# Design review: an antibody Fv against selenium-dependent molybdenum hydroxylase 1

The target is bacterial selenium-dependent molybdenum hydroxylase 1.

Target sequence: MIRFKLDGAPREYAGDPGGSLLRWLRDEAGVTGVKDGCSPQAACGCCTVEVGGKAVLSCVTSMSQVAGKDVATLESIPAPA

Starting Fv, numbered sequentially along each chain: VH: EVQLVESGGGLVQPGGSLRLSCAASGFTISKYNIHWVRQAPGKGLEWVSAILSKTGPTYYADSVKGRFTISRDNSKNTLYLQMNSLRAEDTAVYYCAREDSSSWAYSTYLKVWGQGTLVTVSS VL: DIQMTQSPSSLSASVGDRVTITCQASQDGVITANWYQQKPGKAPKLLIYDANKLNTGVPSRFSGSGSGTDFTFTISSLQPEDIATYYCQQSVMTPLTFGQGTKVEIK

Folding the sequences together gives this model.
């Protein structure tokens, strides 16, 4: 079990600590704005989210790496002016 | 008043089995994540197992995985720890503890503790 | 797994002294730690949760601070009844883990 926040909401993850953040976002959390076009090679930025205030590629980020952190999707991040 | 009371500890031989109980009063046990935490004599606290609220996924420390089983009987408002294939290193006081939280995920903590029940594994 | 490393393992101080205990997580992103007090023969008692929040009924001489990997627990003026072992704990990931404990004694 891993606890973190997604777009300000508390979440608990009950799966494998090595599980993919991208796959969890798409399959369990319903966040479909992230794409699997470069997983697991991380060759593009289509799977980018913020974890702990830093941009990361969700396609190469494990669920254990988000423990205790804030995950922010591009859908919740205000666009730069 | 919110209370947890452990029972079922005792002396058991290596390889034996024992079932601990944790009776809850003043709250509905299925609404909370409940944990077992143990402490060997003169040693620190070691997390053993948890069962999550409602439908209850279960988790175990590697040292007990495959040997211990946590369960809950909602009709009796009671948590159990079935301990099989006991070893000398399982000798400890066993506490059950209720996890409380604030409105945010990072504010979980073990607020309500039982008094503990002693398990001694010895020839 | 997240290891919590507590320092020191024991300390001895006079009544009225400021006491500081540190706790370090083995992994970035542990943004909260809990602190428990345990007196001999008793169950642990929650003092501090979410790194810096006092549990109900806990004296204000107890405080906590820190984030990320480094957490600090402070008793601003040690009292005789504060003789105990203190544990830090992370609860963001199973297995939940405690520090090794710090035994606090009066000189």
């Amino acid at each position: 079990m891993i606890r973190f926040k997604l777009d300000g909401a508390p979440r608990e993850y009950a799966g494998d600590p090595g599980g993919s953040l991208l796959r969890w976002l798409r399959d369990e959390a319903g966040v479909t704005g992230v794409k699997d076009g470069c997983s697991p090679q991380a060759a593009c930025g289509c799977c980018t989210v913020e974890v702990g205030g830093k941009a990361v590629l969700s396609c190469v980020t494990s669920m254990s790496q988000v423990a205790g952190k804030d995950v922010a999707t591009l859908e919740s991040i205000p666009a730069p002016a | 008043e919110v209370q947890l009371v452990e029972s079922g500890g005792g002396l058991v031989q290596p390889g034996g089995s024992l079932r601990l109980s944790c009776a809850a009063s003043g709250f509905t046990i299925s609404k909370y994540n409940i944990h077992w935490v143990r402490q060997a004599p003169g040693k620190g606290l070691e997390w053993v197992s948890a069962i999550l609220s409602k439908t209850g996924p279960t988790y175990y420390a590697d040292s007990v995985k495959g040997r211990f089983t946590i369960s809950r009987d909602n009709s009796k408002n009671t948590l159990y720890l079935q301990m099989n294939s006991l070893r000398a290193e399982d000798t400890a006081v066993y506490y059950c503890a209720r996890e409380d939280s604030s409105s945010w995920a990072y504010s979980t903590y073990l607020k309500v503790w039982g008094q503990g029940t002693l398990v001694t594994v010895s020839s | 797994d997240i290891q919590m490393t507590q320092s020191p393992s024991s300390l001895s101080a006079s009544v009225g002294d400021r006491v500081t205990i540190t706790c370090q997580a083995s992994q970035d992103g542990v943004i909260t730690a809990n602190w428990y007090q345990q007196k001999p023969g008793k169950a642990p008692k929650l003092l501090i949760y979410d790194a810096n929040k006092l549990n109900t009924g806990v004296p204000s001489r107890f405080s906590g601070s820190g984030s990320g990997t480094d957490f600090t627990f402070t008793i601003s003026s040690l009292q005789p009844e504060d003789i105990a072992t203190y544990y830090c704990q992370q609860s963001v990931m199973t297995p939940l883990t405690f520090g090794q404990g710090t035994k606090v004694e009066i000189k």

All structures and outcomes here are computed predictions, and none has been confirmed by experiment.

## Step 1: Heavy-chain 99 and 105

The heavy chain takes aspartate in place of Glu99 and serine in place of Ala105. The starting Fv has no reliable pose from which to read contacts.

The binder bearing these substitutions is predicted to stick to the target worse than the starting Fv, which remains the parent sequence. It too lacks a reliable pose, so contacts cannot explain the decline.

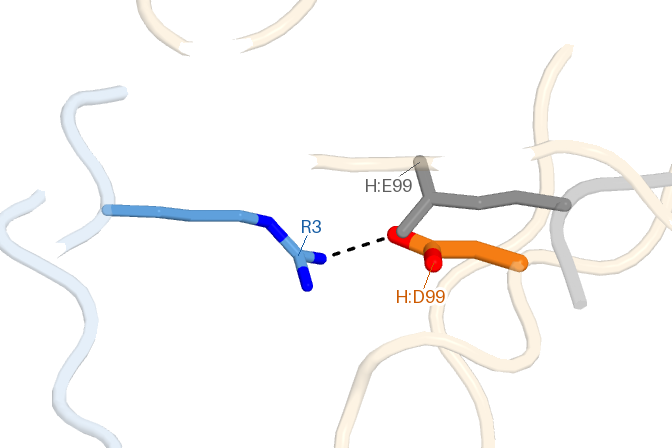
Aspartate in place of heavy-chain Glu99 near target Arg3, with the old side chain gray, the new one orange and the target blue. Only one of the repeated predictions is pictured each time, with dashes for its possible hydrogen bonds; the discussion ignores those that don't recur across predictions.

## Step 2: Heavy-chain 52, light-chain 32

Methionine goes in place of heavy-chain Leu52 and phenylalanine in place of light-chain Thr32. Neither old residue has assignable contacts.

This pair improves predicted affinity and is carried forward. The Fv now adopts a defined pose, yet neither new side chain touches the target consistently. The benefit may be indirect, perhaps through loop shape.

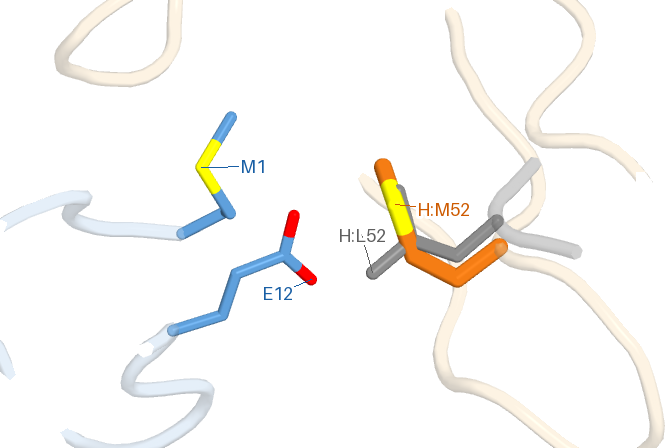
Methionine in place of heavy-chain Leu52, with target Met1 and Glu12.

## Step 3: Heavy-chain 106, light-chain 28, 29 and 94

Aspartate goes in place of heavy-chain Tyr106, which rests against target Lys5 and Pro10. The light chain takes serines in place of Asp28 and Gly29, which graze the target's Ala67–Lys69 stretch, and glycine in place of Thr94, which contacts target Met1 and hydrogen-bonds to its backbone.

The variant is expected to lose much of its affinity and is dropped. No dependable pose survives. Removing the aromatic ring or loosening the hold on target Met1 could each be responsible.

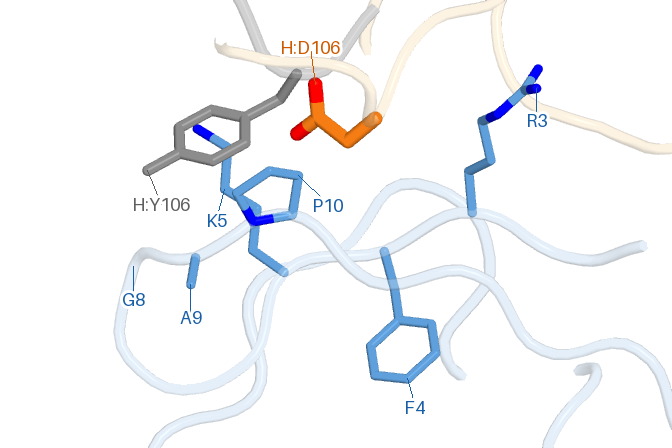
Aspartate in place of heavy-chain Tyr106, overlaid on the earlier pose, with target Lys5 and Pro10.

## Step 4: Heavy-chain 99, light-chain 28

Tryptophan goes in place of heavy-chain Glu99, which forms a salt bridge with target Arg3 but lies near the like-charged target Glu12. Glutamate goes in place of light-chain Asp28, which brushes target Ala67 and Lys69.

The binder bearing both is predicted to stick far worse than the parent sequence. It cannot be placed reliably, plausibly because a bulky neutral ring replaces the charge partner of target Arg3, though the light-chain substitution may contribute.

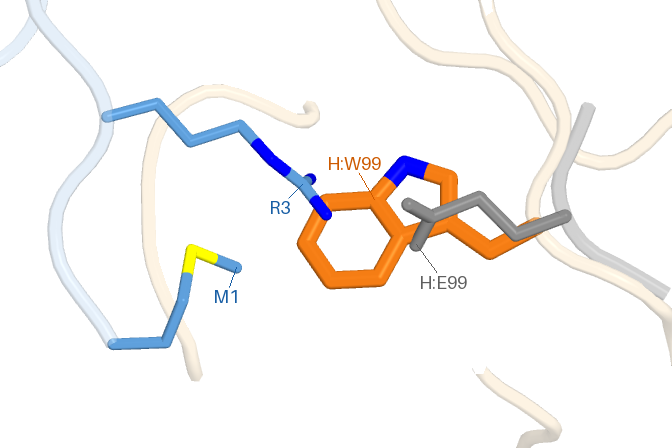
Tryptophan in place of heavy-chain Glu99, overlaid on the earlier pose, with target Met1 and Arg3.

## Step 5: Heavy-chain 59 and 101, light-chain 30 and 91

The heavy chain takes phenylalanine in place of Tyr59, which lies against target Met1 and Ala14, and lysine in place of Ser101, which has no stable contact. The light chain takes aspartate in place of Val30, also unengaged, and threonine in place of Ser91, whose backbone hydrogen-bonds to target Arg3.

The set improves modelled affinity and enters the parent sequence. Heavy-chain Lys101 forms a salt bridge with target Glu12, and light-chain Asp30 bonds backbone to backbone with target Gly68. The other substituted positions keep their contacts, while heavy-chain Met52 and Tyr106 reach target Met1 and Arg3, respectively. The new polar links probably help, but no substitution is isolated.

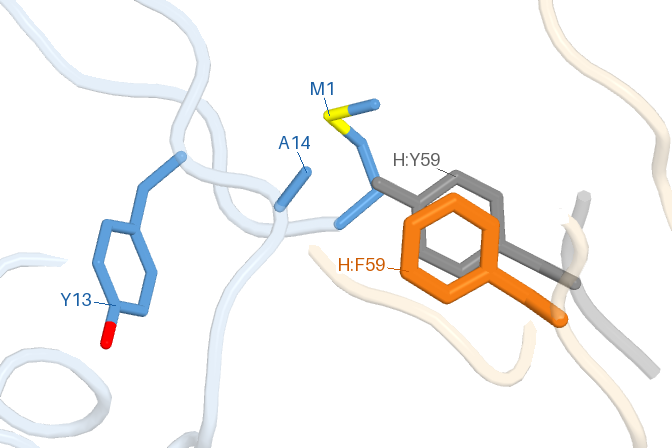
Phenylalanine in place of heavy-chain Tyr59, with target Met1, Tyr13 and Ala14.

## Step 6: Heavy-chain 104, light-chain 30

Aspartate goes in place of heavy-chain Trp104, which has no lasting contact, and glutamate in place of light-chain Asp30, the backbone partner of target Gly68.

The variant is expected to gain affinity and becomes the parent sequence. Light-chain Glu30 keeps the backbone bond and adds a salt bridge to target Lys5, while heavy-chain Asp104 skims target Pro10. The longer acid's reach may help, as may replacing an unengaged hydrophobic ring.

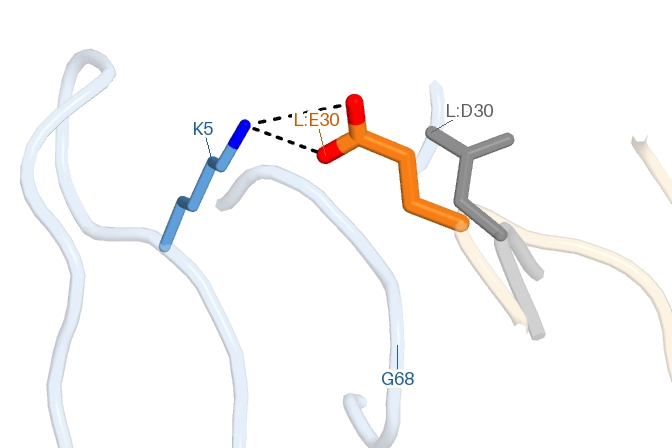
Glutamate in place of light-chain Asp30, with target Lys5 and Gly68.

## Step 7: Heavy-chain 59 and 104

The heavy chain takes tryptophan in place of Phe59, which covers target Met1 and Ala14, and serine in place of Asp104, which skims target Pro10.

The binder bearing this pair is predicted to stick worse than the parent sequence. The larger ring finds no new partner, the serine makes no consistent contact, and light-chain Glu30 loses its bridge to target Lys5. Gains elsewhere, including a hydrogen bond from light-chain Gln27 to target Ser64, apparently do not compensate.

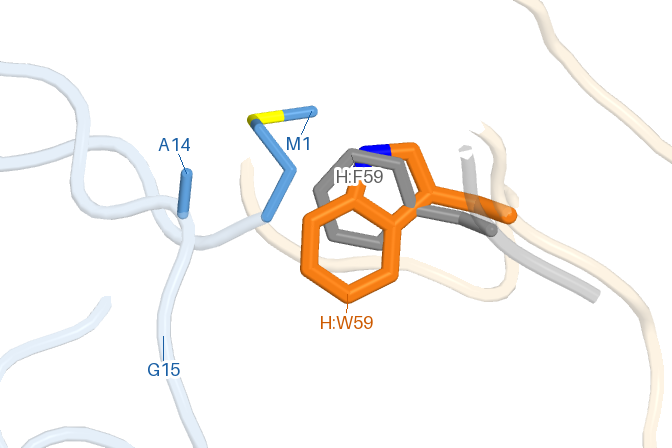
Tryptophan in place of heavy-chain Phe59, with target Met1, Ala14 and Gly15.

## Step 8: Heavy-chain 108, light-chain 30

Alanine goes in place of heavy-chain Thr108, which touches and hydrogen-bonds to target Arg3. Proline goes in place of light-chain Glu30, the partner of target Lys5 and Gly68.

The combination weakens predicted affinity and is discarded. Heavy-chain Ala108 only grazes target Arg3, light-chain Pro30 disengages, and light-chain Asp28 loses a salt bridge with target Lys69. Alanine has no hydroxyl and proline no backbone NH, so lost hydrogen bonding is a likely cause.

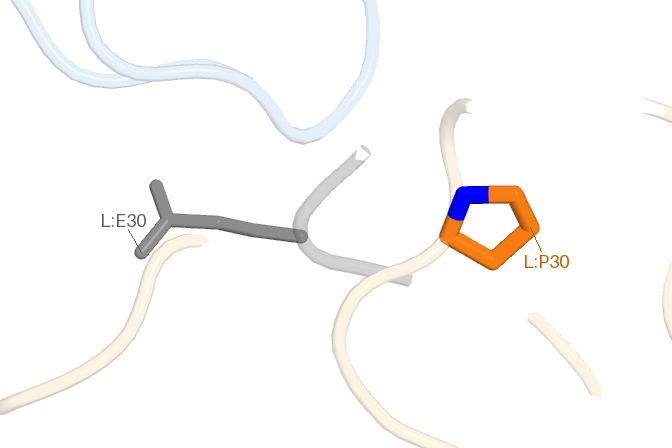
Proline in place of light-chain Glu30, with the old binder overlaid on the new pose and no target residue near enough to draw.

## Step 9: Heavy-chain 99, light-chain 29

Lysine goes in place of heavy-chain Glu99, the salt-bridge partner of target Arg3, and isoleucine in place of light-chain Gly29, which brushes target Gly68 and Lys69.

The variant is expected to lose affinity sharply and is not kept. Its pose is unresolved. A positive charge facing target Arg3 is probably repelled, although the branched isoleucine could also strain its loop.

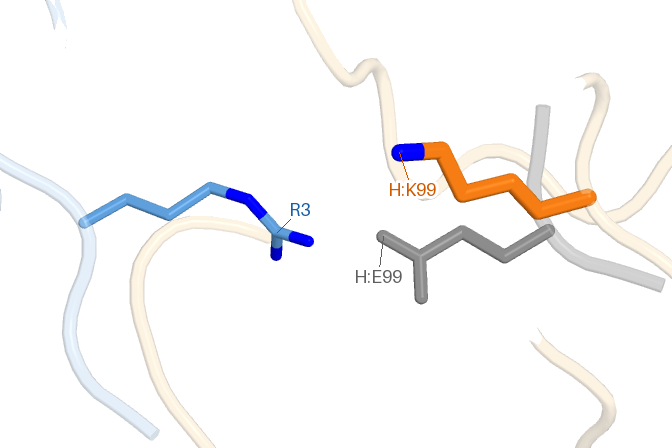
Lysine in place of heavy-chain Glu99, overlaid on the earlier pose, with target Arg3.

## Step 10: Heavy-chain 33 and 106

The heavy chain takes aspartate in place of Asn33, which just reaches target Arg3, and leucine in place of Tyr106, which spans target Arg3, Phe4, Lys5 and Pro10.

The binder bearing them is predicted to stick about as well as the parent sequence, which is retained. Leucine keeps the tyrosine's partners and adds target Gly68, suggesting that nonpolar bulk suffices. Heavy-chain Asp33 bridges to target Arg3 but approaches target Glu12, so attraction and repulsion may cancel.

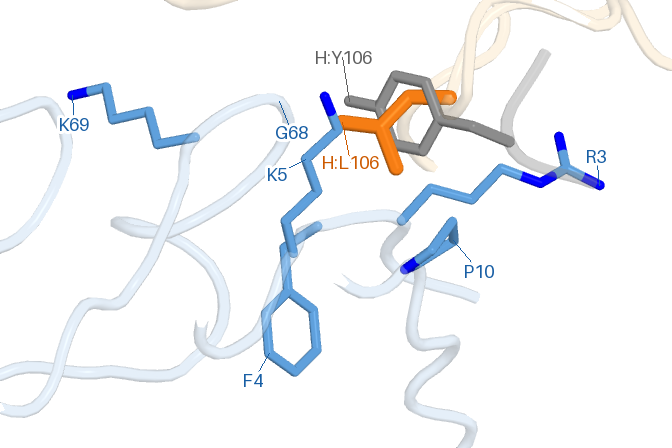
Leucine in place of heavy-chain Tyr106, with target Arg3, Phe4, Lys5, Pro10 and Gly68.

## Step 11: Heavy-chain 59, light-chain 30

Glutamine goes in place of heavy-chain Phe59, which sits on target Met1 and Ala14, and serine in place of light-chain Glu30, which engages target Lys5 and Gly68.

This pair greatly weakens modelled affinity and is dropped. Glutamine touches target Met1 and bonds to its backbone but leaves target Ala14. Serine keeps only the backbone bond, and heavy-chain Tyr106 loses its packing against target Arg3 and Pro10. Reduced nonpolar contact may compound the missing charge.

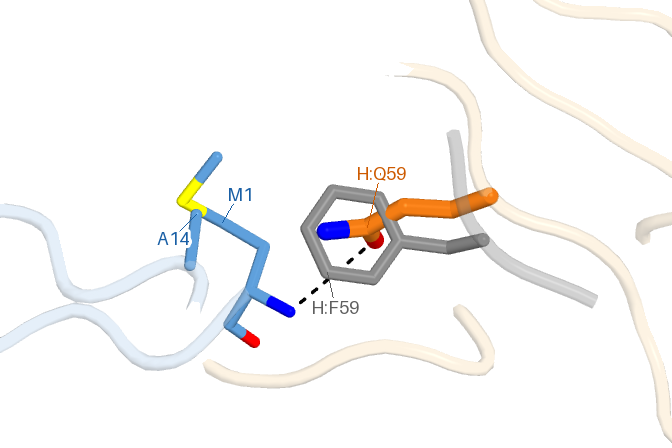
Glutamine in place of heavy-chain Phe59, with target Met1 and Ala14.

## Step 12: Heavy-chain 104 and 106

The heavy chain takes glutamine in place of Asp104, at the edge of target Pro10, and histidine in place of Tyr106, which covers target Arg3–Lys5 and Pro10.

The variant is expected to lose affinity, so the parent sequence stands. Glutamine finds no stable partner, and histidine gives up target Phe4 and Pro10 while reaching target Gly68. The smaller, more polar ring may fit less well, and losing the acid may also matter.

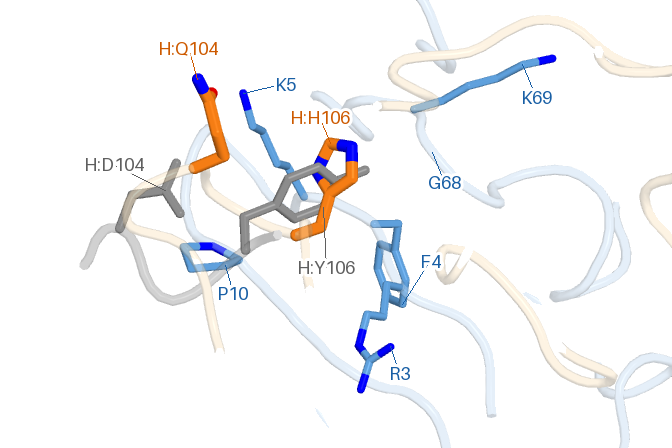
Histidine in place of heavy-chain Tyr106 and glutamine in place of heavy-chain Asp104, with target Arg3, Phe4, Lys5, Pro10 and Gly68.

## Step 13: Heavy-chain 59, 106 and 108, light-chain 28

The heavy chain takes tryptophan in place of Phe59 (on target Met1 and Ala14), threonine in place of Tyr106 (on target Arg3–Lys5 and Pro10) and arginine in place of Thr108 (bonded to target Arg3). Asparagine goes in place of light-chain Asp28, which bridges to target Lys69.

The binder bearing this set is predicted to stick far worse than the parent sequence. The pose shifts. Heavy-chain Arg108 brings like charge against target Arg3 and pairs with target Glu12, while heavy-chain Lys101 loses that bridge. The tryptophan keeps the old partners, but the threonine holds only target Lys5 and the asparagine merely grazes target Lys69. Charge mismatch and lost packing probably combine.

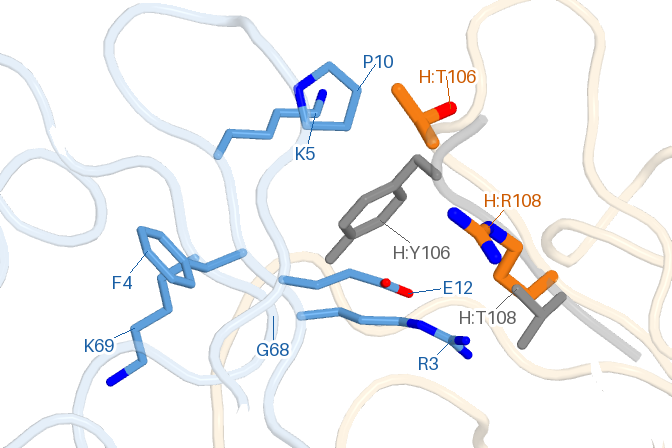
Threonine in place of heavy-chain Tyr106 and arginine in place of heavy-chain Thr108, with target Arg3, Lys5, Pro10 and Glu12.

## Step 14: Heavy-chain 57, 59 and 106, light-chain 29

Isoleucines go in place of heavy-chain Pro57, which brushes target Ala14, and heavy-chain Phe59, which covers target Met1 and Ala14. Aspartate goes in place of heavy-chain Tyr106, over target Arg3–Lys5 and Pro10, and threonine in place of light-chain Gly29, which skims target Gly68 and Lys69.

The set severely weakens predicted affinity and is discarded. No trustworthy pose remains. As in step 3, a short acid may be unable to replace tyrosine's packing, but neither step tests it alone.

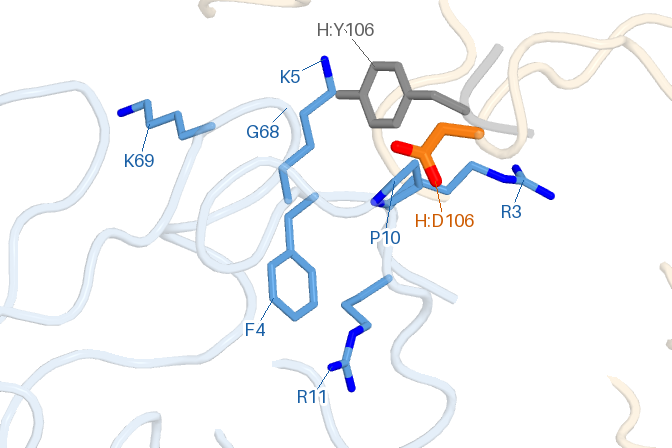
Aspartate in place of heavy-chain Tyr106, overlaid on the earlier pose, with target Arg3, Phe4, Lys5 and Pro10.

## Step 15: Light-chain 30 and 33

The light chain takes aspartate in place of Glu30, which engages target Lys5 and Gly68, and leucine in place of Ala33, which has no persistent contact.

The variant is expected to gain affinity and becomes the parent sequence. Light-chain Asp30 gives up the salt bridge but keeps its backbone bond and nestles against target Gly68. Light-chain Phe32 and Val92 now lie against target Arg3 as heavy-chain Tyr106 leaves it, and heavy-chain Met52 regains the contact with target Met1 that it lost in step 6. The leucine has no stable target contact and may act by repositioning nearby loops.

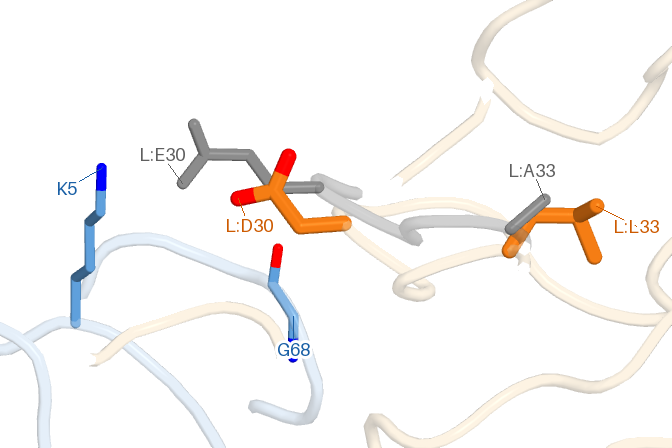
Aspartate in place of light-chain Glu30 and leucine in place of light-chain Ala33, with target Lys5 and Gly68.

## The resulting design

The best design comes from step 15 and builds on steps 2, 5 and 6. It is predicted to bind far better than the starting Fv, with moderate confidence in the modelled interface.

Final sequence: VH: EVQLVESGGGLVQPGGSLRLSCAASGFTISKYNIHWVRQAPGKGLEWVSAIMSKTGPTFYADSVKGRFTISRDNSKNTLYLQMNSLRAEDTAVYYCAREDKSSDAYSTYLKVWGQGTLVTVSS VL: DIQMTQSPSSLSASVGDRVTITCQASQDGDIFLNWYQQKPGKAPKLLIYDANKLNTGVPSRFSGSGSGTDFTFTISSLQPEDIATYYCQQTVMTPLTFGQGTKVEIK

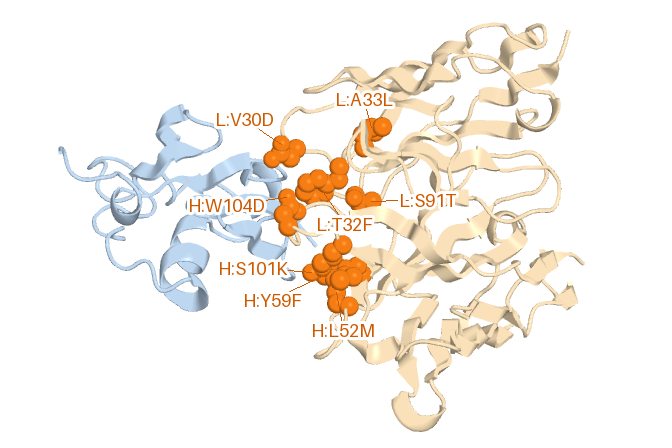
The whole final complex, with the target pale blue, the binder pale orange and side chains that differ from the start as orange spheres.

## What this target wants from a binder

The predictions favor matched charges around target Arg3 and Glu12. Heavy-chain Glu99 and Thr108 offer the arginine an acid and a hydroxyl, while heavy-chain Lys101 pairs with the glutamate. Light-chain Asp28 likewise complements target Lys69.

They also favor backbone hydrogen bonds from light-chain Thr91 and Val92 to target Arg3, light-chain Thr94 to target Met1, and light-chain position 30 to target Gly68. An acid suits position 30, although its bridge to target Lys5 appears dispensable.

For packing, they favor phenylalanine at heavy-chain 59 over target Met1 and Ala14, and tyrosine or possibly leucine at heavy-chain 106 over target Phe4, Lys5 and Pro10. Light-chain Met93, never varied, covers target Ile2 and Ala67. Larger hydrophobic residues at heavy-chain 52 and light-chain 32 and 33 accompany predicted gains even when they make no direct contact.

The predictions argue against replacing heavy-chain Glu99 or Asp104, placing positive charge beside target Arg3, putting small or polar residues at heavy-chain 106, using tryptophan, glutamine or isoleucine at heavy-chain 59, and putting proline at light-chain 30. Every step combines substitutions, so each of these preferences remains an inference.